# Antibody variants against a rhodanese domain-containing protein

This site on a rhodanese domain-containing protein from Pseudomonadota posed a mixed chemical problem. Exposed hydrophobic side chains lay among acidic ones, so an antibody Fv had to cover nonpolar surface while accommodating carboxylates that are costly to remove from water.

Target sequence: MITQIDIKDFTPSANKTIYDVRDEANYKAGHIEYAQNQPIETLDQALLDSTTGDVYVLCGGGTKAERACTLLNEIDPTRNIIHITGGTRGAKALGMPIISESDKS

Starting design: VH: EVQLVQSGAEVKKPGSSVKVSCKASGGSFRISRTSWVRQAPGQGLEWMGGILPLFDLANYAQKFQGRVTITADESTSTAYMELSSLRSEDTAVYYCARLEHRRHKKESWGQGTLVTVSS VL: NFMLTQPHSVSESPGKTVTISCTRSSGSITSRVVYWYQQRPGSAPTTVIYRGSDRPSGVPDRFSGSIDSSSNSASLTISGLKTEDEADYYCQSKENSSRYMVFGGGTKLTVL

A model of the two together, with the target as the first chain:
């Protein structure tokens, strides 16, 4: 099942499964708290089975997250897959905490 | 279980192309990544690339970029690997495989396709 | 853009234990992306360990996998060696956010 939540209504938490589906370079340049970098190529049954509860998905603006939600829903139709609309761009515009790892090697 | 059945052995001349097929039976083809792995005689396994059929999303190893094309046909549950500009060092067994483990299913490898490139 | 290094060959007697190493040249090795394959002569490979330490159904519990972050390596351990374990073994890893997969060079296990 796929549902939506706007980024303005979303509270990041260590207890939530949060996938940022952008490429690694964009993720390291800035991401919301507690988000894991999981580009579409990393999404599979084994990853989804390693988690419990709802799965939150975001990207920069929404397009990649929509595709990722479609894939996850086809993998397991019984999980609640939540598209965070507005994405990382929305989070930045709202002044939410942004974690940066831009000094990569 | 998923079975992967590949097309038969081929003998090719240098400079030509080969297209190997990999038909899947059972399982969910469109959401399963199919990888292509080759093994030259007496050598190890070498990943060439793979495809996720749902989005026609293909990825290639840097060594093969520009020479390999990987496609999928959902209507026949068949993946394809085409390697162009063949050389003698491309002589190998070419495998298709699902290299991701699913909770209820074992990963599967095709039987392999011998491609011989001879001058 | 990394390499996985395995010993070329290892040998050990039936009933004993062998460990095959797989060292990653750059970037951190993580369990969620490490896989081990067994290939018997004339056959396609089969998975014996996925996600660093998990066994597929039908793989004996004498096969185990581990990660050592300090040496940036993965290990496949086979205890209670049987003659049927004689095969080539390959580790495989990918970068977490990469479309790129890498196989190790392979290790020939001889059971004498």
């Amino acid at each position: 099942m796929i549902t939506q939540i706007d980024i303005k209504d979303f509270t990041p938490s260590a207890n939530k499964t949060i996938y940022d589906v952008r490429d690694e370079a964009n993720y390291k340049a800035g991401h919301i708290e507690y988000a894991q970098n999981q580009p579409i190529e990393t999404l599979d049954q084994a990853l989804l089975d390693s988690t419990t509860g709802d799965v939150y998905v975001l990207c920069g603006g929404g397009t990649k997250a929509e595709r990722a939600c479609t894939l996850l829903n086809e993998i397991d139709p019984t999980r609640n897959i939540i598209h965070i609309t507005g994405g990382t761009r929305g989070a930045k515009a709202l002044g939410m905490p942004i974690i940066s790892e831009s000094d990569k090697s | 279980e998923v079975q992967l059945v590949q097309s038969g052995a081929e003998v090719k001349k240098p400079g030509s192309s080969v297209k190997v097929s990999c038909k899947a039976s059972g399982g969910s083809f469109r959401i399963s990544r199919t990888s292509w792995v080759r093994q030259a005689p007496g050598q190890g396994l070498e990943w060439m690339g793979g495809i996720l059929p749902l989005f026609d999303l293909a990825n290639y190893a840097q060594k093969f970029q520009g020479r390999v094309t990987i496609t999928a046909d959902e209507s026949t549950s068949t993946a394809y690997m085409e390697l162009s500009s063949l050389r003698s060092e491309d002589t190998a067994v070419y495998y298709c495989a699902r290299l991701e483990h699913r909770r209820h299913k074992k990963e599967s490898w095709g039987q392999g396709t011998l491609v011989t490139v001879s001058s | 853009n990394f390499m996985l290094t395995q010993p070329h060959s290892v040998s050990e007697s039936p009933g004993k234990t062998v460990t095959i190493s797989c060292t990653r040249s750059s970037g951190s090795i993580t369990s969620r992306v490490v896989y081990w394959y067994q290939q018997r002569p004339g056959s396609a490979p089969t998975t014996v360990i996925y996600r660093g330490s998990d066994r597929p159904s039908g793989v004996p519990d004498r096969f185990s996998g581990s990660i050592d972050s300090s040496s940036n390596s993965a290990s496949l351990t086979i205890s209670g060696l049987k003659t049927e374990d004689e095969a080539d073994y390959y580790c495989q890893s990918k970068e977490n956010s990469s479309r790129y997969m890498v196989f190790g060079g392979g290790t020939k296990l001889t059971v004498l």

All structures and changes in binding came from computation, not experiment. Residues were numbered sequentially along each chain, without an antibody numbering scheme. Each design was made from, and compared with, the best design so far.

## 1. Heavy-chain Phe55 to Tyr and Arg103 to His

Phe55, in CDR-H2, lay against target Ile40, Arg67 and Leu71, while Arg103, in CDR-H3, grazed target Gln45 and Asp49. Predicted affinity fell. The complex could not be modelled reliably, leaving the responsible mutation unclear.

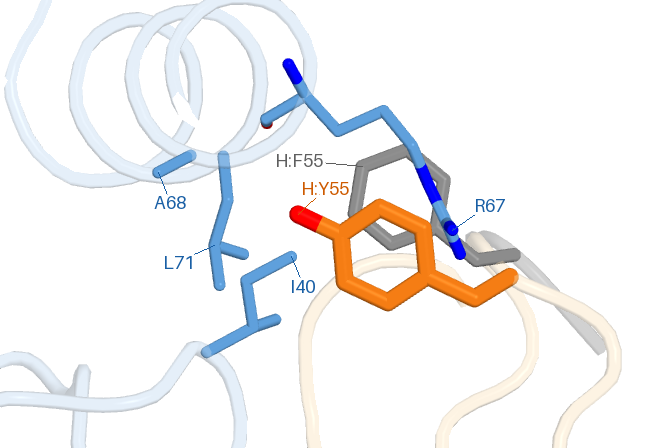
Heavy-chain Phe55 (gray) to Tyr (orange), overlaid on the earlier pose, with target Ile40, Arg67 and Leu71 (blue). These views use one predicted model apiece and draw its polar contacts as dashes; the text counts only contacts that most of the models share.

## 2. Heavy-chain Arg30 to Ser and His101 to Tyr

Arg30, in CDR-H1, formed a salt bridge with target Glu74, and His101, in CDR-H3, just reached target Ala46. This design scored below the start and had no dependable binding geometry. Losing the salt bridge was a plausible cause, although the two effects could not be separated.

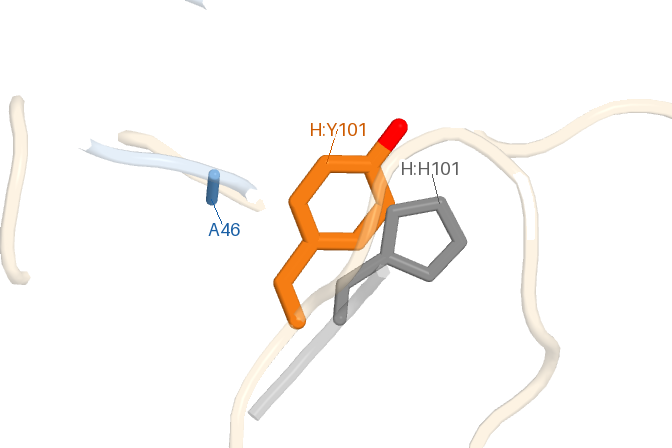
Heavy-chain His101 to Tyr, overlaid on the earlier pose, with target Ala46.

## 3. Light-chain Ser97 to Arg

Ser97, in CDR-L3, hydrogen-bonded to target Glu24 and rested against Pro39. With arginine there, predicted affinity rose, and the mutation was carried forward.

Arg97 formed a salt bridge with target Glu24, retained Pro39 and reached Asn37. Elsewhere, heavy-chain Arg103 gained a backbone hydrogen bond with target Gln45 and a salt bridge with Asp49, while heavy-chain Arg33 lost some contact with target Ile40 and Glu41. A long, positive side chain probably suited the acidic Glu24 better than serine did.

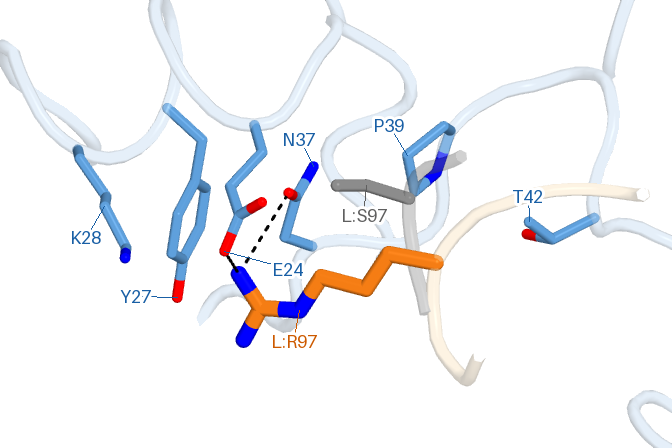
Light-chain Ser97 to Arg, with target Glu24, Asn37 and Pro39.

## 4. Heavy-chain Arg33 to Tyr and light-chain Arg99 to Gly

Arg33, in CDR-H1, donated hydrogen bonds to the target backbone at Glu41 and Leu43. Arg99, in CDR-L3, leaned on target Glu41 and paired with Asp44. Predicted affinity fell sharply, and no convincing complex emerged. Tyrosine could hardly span backbone carbonyls as arginine did, and glycine removed a side chain altogether, so either might have contributed.

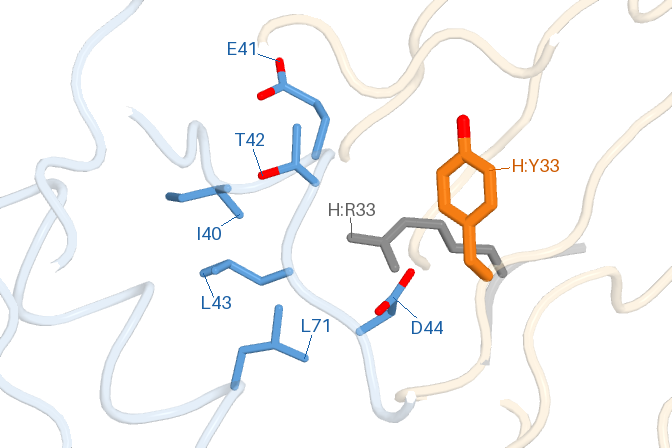
Heavy-chain Arg33 to Tyr, with target Ile40, Glu41 and Leu43.

## 5. Heavy-chain Leu54 to His

Leu54, in CDR-H2, made hydrophobic contact with target Leu71. The histidine design scored far below the best design so far. Its placement was uncertain, but a polar imidazole ring was probably a poor partner for the target's leucine.

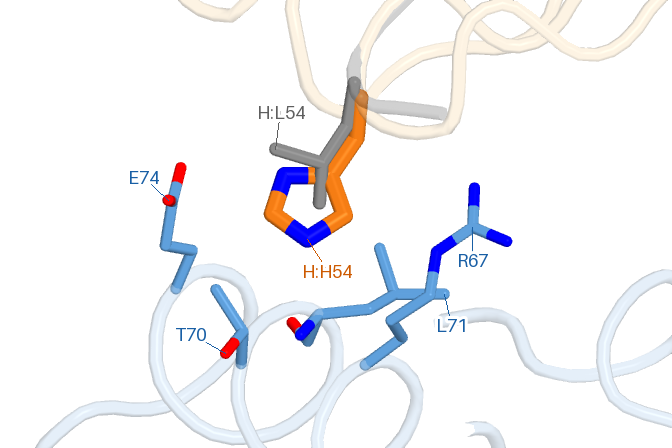
Heavy-chain Leu54 to His, overlaid on the earlier pose, with target Thr70, Leu71 and Glu74.

## 6. Heavy-chain Phe55 to Tyr and Glu100 to Thr

Phe55 covered target Ile40, Arg67 and Leu71, while Glu100, in CDR-H3, sat near the similarly charged target Asp44. Together the mutations caused a large fall in predicted affinity, with no reliable structure.

Any relief of charge repulsion was evidently outweighed. Both designs containing Tyr55 had lost ground, suggesting that its hydroxyl was unwelcome in a nonpolar contact, but neither tested it alone.

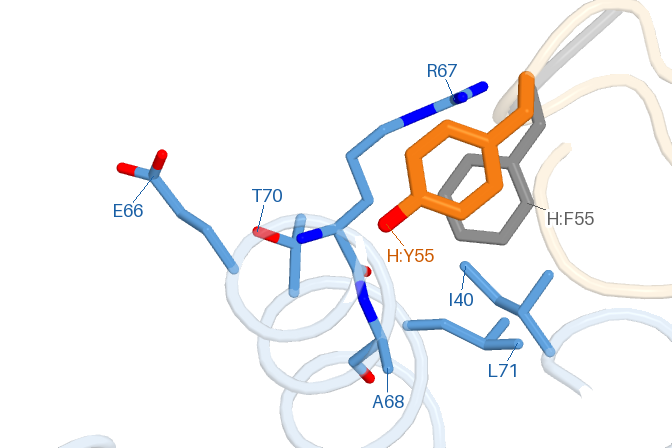
Heavy-chain Phe55 to Tyr, overlaid on the earlier pose, with target Ile40, Arg67 and Leu71.

## 7. Heavy-chain His101 to Tyr and light-chain Val33 to Tyr

Neither His101 nor Val33, in CDR-L1, touched the target consistently. The double mutant scored above the best design so far and replaced it.

Tyr101 settled against target Gln45 and Ala46, and Tyr33 lay against target Asp44 and hydrogen-bonded to it. Light-chain Arg32 gained a hydrogen bond to target Ser50, while light-chain Lys94 lost a salt bridge to target Asp44 and heavy-chain Arg103 its backbone bond to target Gln45. The larger side chains probably filled unused space, though neither could be credited alone. Tyr101's presence here also cast suspicion on the loss of heavy-chain Arg30 in design 2.

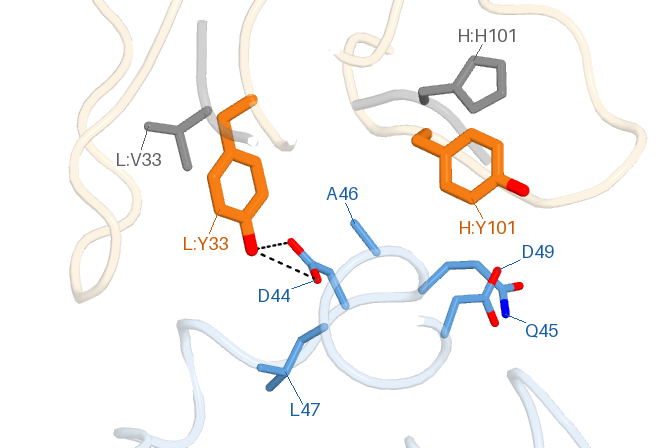
Heavy-chain His101 to Tyr and light-chain Val33 to Tyr, with target Asp44, Gln45 and Ala46.

## 8. Heavy-chain Tyr101 to Arg

Arginine replaced the ring that rested on target Gln45 and Ala46. Predicted affinity fell steeply, and the antibody could not be placed with confidence. Despite acidic target residues nearby, a flexible cation apparently could not substitute for a broad aromatic face.

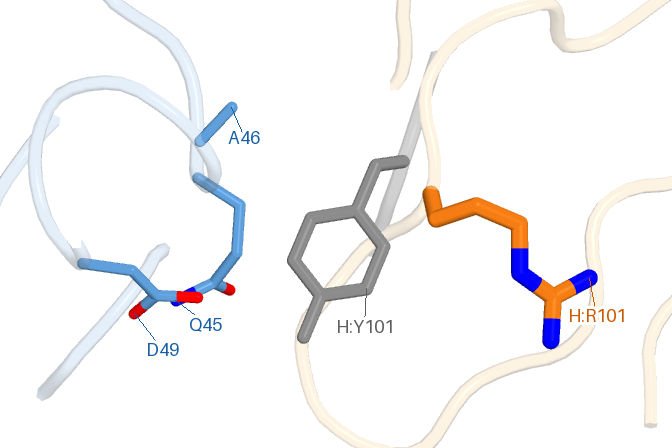
Heavy-chain Tyr101 to Arg, with target Gln45, Ala46 and Asp49.

## 9. Heavy-chain Tyr101 to Phe

This mutation removed only the hydroxyl from the side chain contacting target Gln45 and Ala46. Predicted affinity was essentially unchanged, and tyrosine was retained. Phenylalanine made the same contacts, suggesting that the ring mattered and the hydroxyl added little.

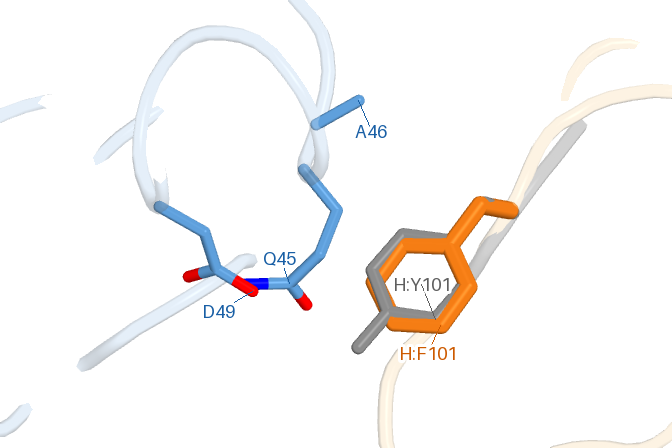
Heavy-chain Tyr101 to Phe, with target Gln45, Ala46 and Asp49.

## 10. Heavy-chain Tyr101 to Thr

A small, branched side chain took the ring's place beside target Gln45 and Ala46. The design scored far below its parent and gave no trustworthy pose. Threonine was probably too short to cover this surface, consistent with the preference for a large aromatic ring seen in designs 8 and 9.

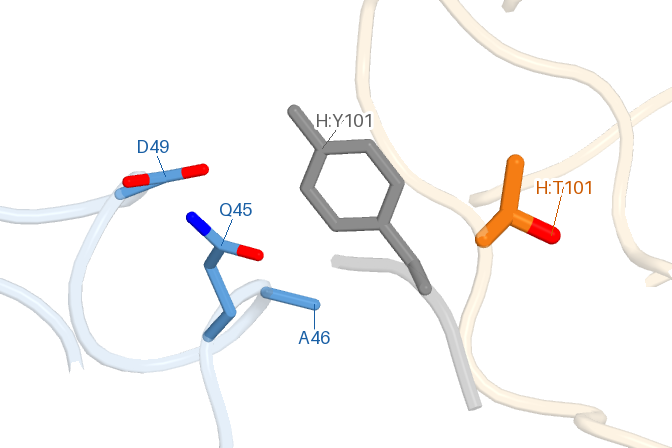
Heavy-chain Tyr101 to Thr, with target Gln45, Ala46 and Asp49.

## 11. Heavy-chain Glu100 to Tyr and light-chain Arg97 to Tyr

Glu100 remained close to target Asp44, and Arg97 now contacted and hydrogen-bonded to target Asn37. A large fall in predicted affinity followed, with the binding geometry unresolved.

Giving up the arginine favored in design 3 was one possible cause. However, both designs that replaced Glu100 had fared badly, so its apparently unfavorable charge did not establish that it was dispensable.

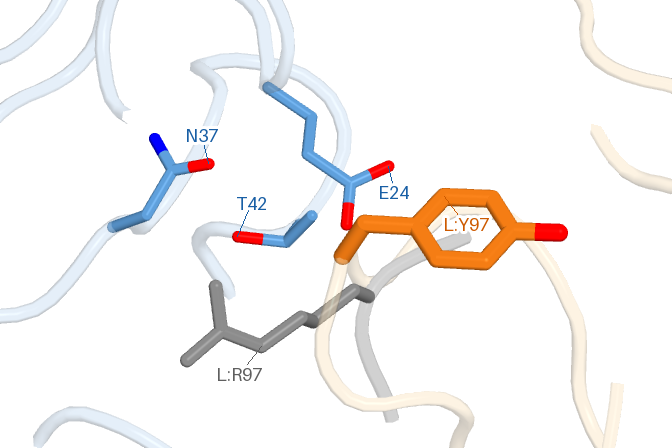
Light-chain Arg97 to Tyr, with target Glu24, Asn37 and Thr42.

## 12. Heavy-chain Phe55 to Met

Phe55 spanned target Ile40, Arg67 and Leu71. With methionine, predicted affinity fell.

Met55 kept the contacts with target Ile40 and Arg67 but lost Leu71. Heavy-chain Ile31 also parted from target Ile75, heavy-chain Arg33 from the target's Leu43 backbone, and light-chain Arg99 from target Asp44. Hydrophobicity alone seemed insufficient, and the rigid ring may have helped seat the surrounding loops.

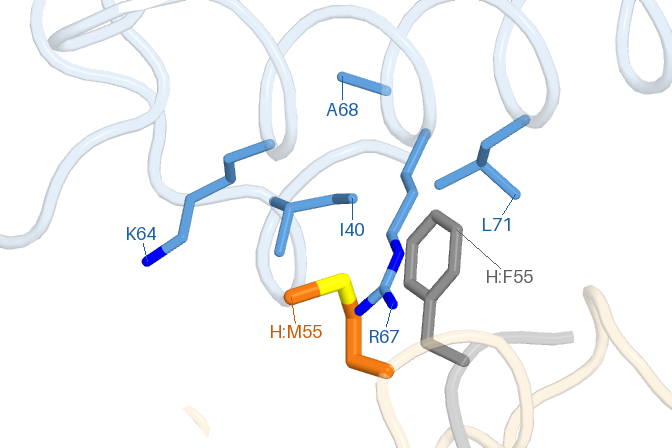
Heavy-chain Phe55 to Met, with target Ile40, Arg67 and Leu71.

## 13. Light-chain Arg99 to Tyr

Arg99 lay along target Glu41 and formed a salt bridge with Asp44. Predicted affinity rose, making this the best design so far.

Tyr99 kept the contact with target Glu41 without the salt bridge, and light-chain Arg97 lost its hydrogen bond to target Asn37. These contacts did not explain the gain. Possibly the arginine had cost more to desolvate than its ion pair returned.

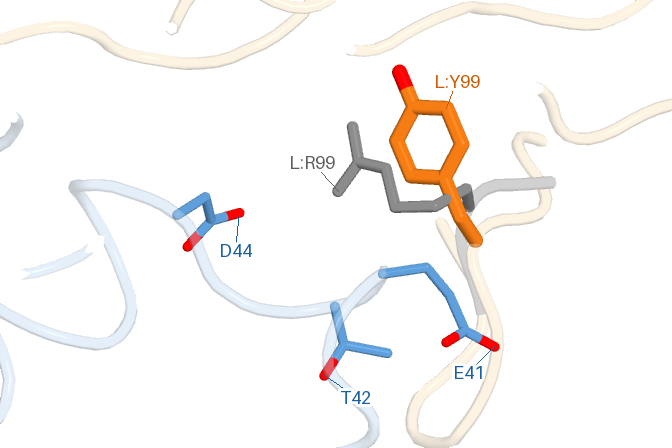
Light-chain Arg99 to Tyr, with target Glu41, Thr42 and Asp44.

## 14. Heavy-chain Arg103 to Leu and light-chain Asn96 to Pro

Arg103 now rested on target Gln45 and formed salt bridges with Asp49 and Asp76. Asn96, in CDR-L3, only brushed target Thr42. The pair scored below the best design so far.

Leu103 still touched target Gln45 and made a backbone hydrogen bond to it, while Pro96 skimmed target Gln38 and Thr42. The lost salt bridges offered the simplest explanation, although proline might also have strained its loop.

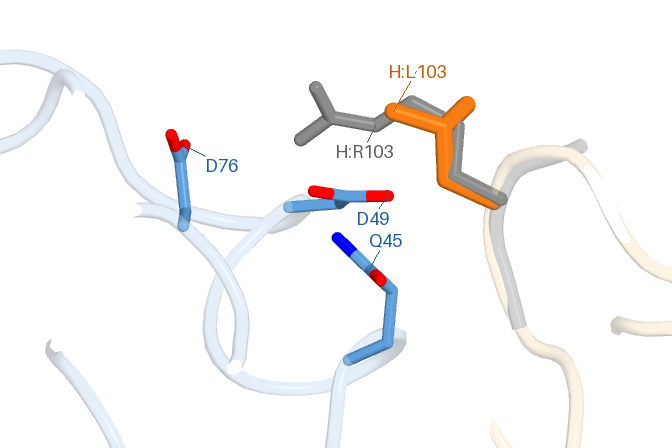
Heavy-chain Arg103 to Leu, with target Gln45, Asp49 and Asp76.

## 15. Light-chain Arg32 to Thr

Arg32, in CDR-L1, made only glancing contact with target Gln38, Thr42 and Leu47. The design scored about level with its parent and was not adopted. Thr32 had no persistent contact, and light-chain Arg97 lost its salt bridge to target Glu24. Neither that bridge nor Arg32 appeared essential here.

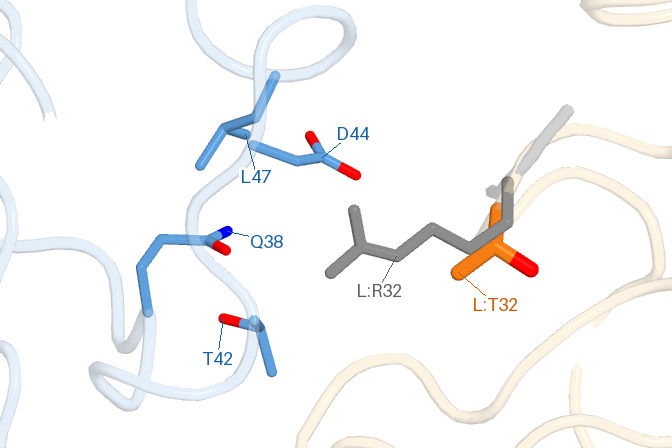
Light-chain Arg32 to Thr, with target Gln38, Thr42 and Leu47.

## 16. Light-chain Tyr99 to Gly

Glycine removed the ring lying against target Glu41. Predicted affinity held roughly steady, and Tyr99 stayed.

Gly99 scarcely reached the target. Heavy-chain Arg33 moved a hydrogen bond from the target backbone at Glu41 to Ile40 and leaned on Glu41, while heavy-chain Phe55 exchanged target Leu71 for Thr70. The gain in design 13 therefore probably owed more to removing arginine than to adding a ring. Tolerance of glycine also pointed to heavy-chain Arg33 as the costly loss in design 4, although the backgrounds differed.

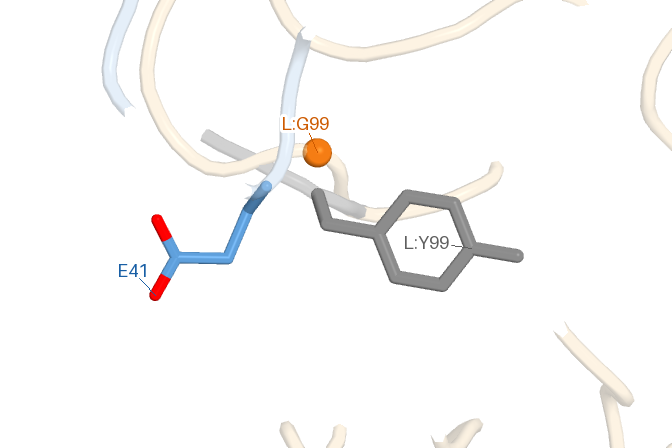
Light-chain Tyr99 to Gly, with target Glu41.

## 17. Heavy-chain Ile31 to Arg

Ile31, in CDR-H1, nestled against target Leu71, Glu74 and Ile75. Predicted affinity fell by a wide margin.

Arg31 formed a salt bridge with target Glu74 but abandoned Leu71 and Ile75, and light-chain Arg32 gained a bridge to target Asp44. The added ion pairs apparently could not repay the loss of hydrophobic packing.

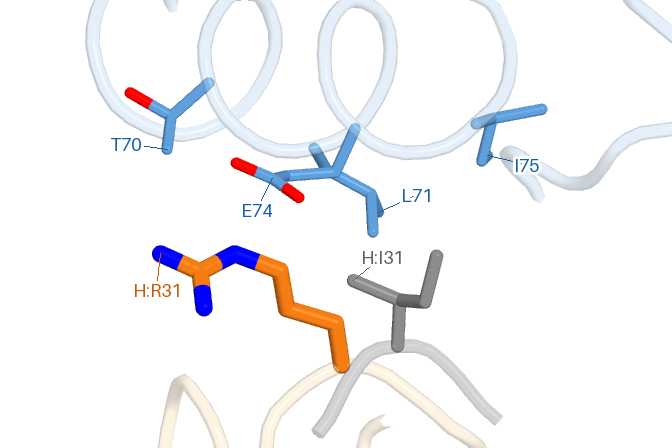
Heavy-chain Ile31 to Arg, with target Leu71, Glu74 and Ile75.

## 18. Heavy-chain Leu54 to Ile

Leu54, which touched target Leu71, was exchanged for its isomer. The design scored above the best design so far, and the mutation was kept.

Ile54 still contacted target Leu71, heavy-chain Leu52 no longer did, and light-chain Arg97 regained its hydrogen bond to target Asn37. Branching nearer the backbone may have improved the fit while preserving the nonpolar character that histidine lacked, but the contacts gave no clear explanation.

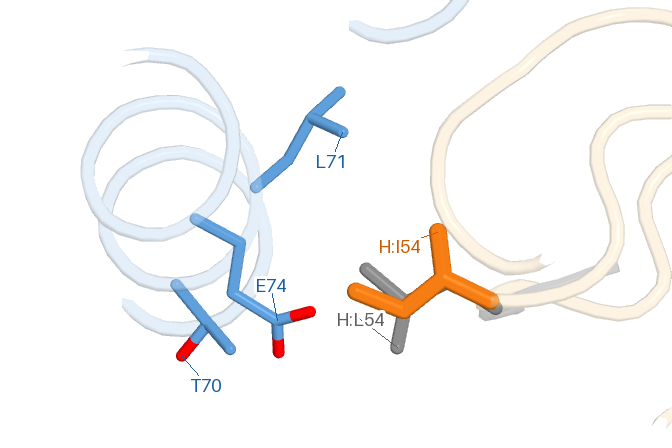
Heavy-chain Leu54 to Ile, with target Thr70, Leu71 and Glu74.

## The final design and the target's preferences

Design 18 was the best overall, with a confidently modelled interface and a predicted affinity far above that of the start. It carried heavy-chain Leu54 to Ile and His101 to Tyr, with light-chain Val33 to Tyr, Ser97 to Arg and Arg99 to Tyr.

Final design: VH: EVQLVQSGAEVKKPGSSVKVSCKASGGSFRISRTSWVRQAPGQGLEWMGGILPIFDLANYAQKFQGRVTITADESTSTAYMELSSLRSEDTAVYYCARLEYRRHKKESWGQGTLVTVSS VL: NFMLTQPHSVSESPGKTVTISCTRSSGSITSRYVYWYQQRPGSAPTTVIYRGSDRPSGVPDRFSGSIDSSSNSASLTISGLKTEDEADYYCQSKENRSYYMVFGGGTKLTVL

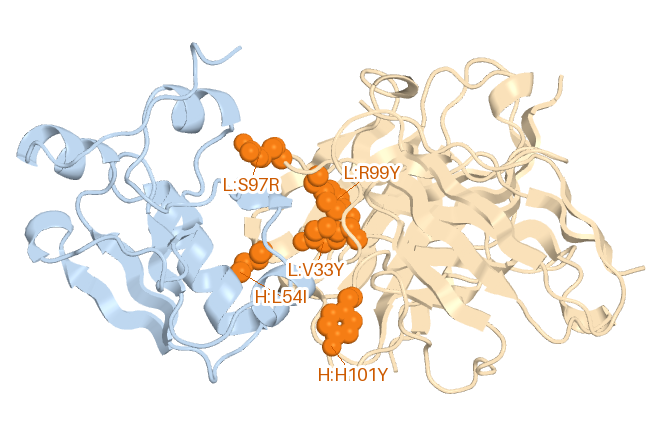
The final complex, with the target in pale blue, the antibody in pale orange and side chains differing from the start as orange spheres.

The predictions favored nonpolar cover for target Ile40, Leu71 and Ile75, supplied by heavy-chain Ile31, Ile54 and Phe55. Shape mattered, since isoleucine was preferred to leucine at 54 and phenylalanine to methionine at 55. Target Gln45 and Ala46 were best served by tyrosine or phenylalanine at heavy-chain 101.

Around these contacts, the predictions favored well-placed polar partners, most directly light-chain Arg97 beside target Glu24 and Asn37. Paired mutations gave less certain support to heavy-chain Arg33 at the target backbone, heavy-chain Arg30 at target Glu74, heavy-chain Arg103 at target Asp49 and Asp76, and light-chain Tyr33 at target Asp44. Light-chain 32 tolerated threonine, and light-chain 99 accepted either tyrosine or glycine.

The changes to avoid were polar or charged side chains facing target Leu71 and loss of the ring at heavy-chain 55 or 101. Despite the site's acidity, arginine was disfavored at heavy-chain 31 and 101 and light-chain 99. The predictions favored positive charge only at selected positions, where it reached a partner without sacrificing packing.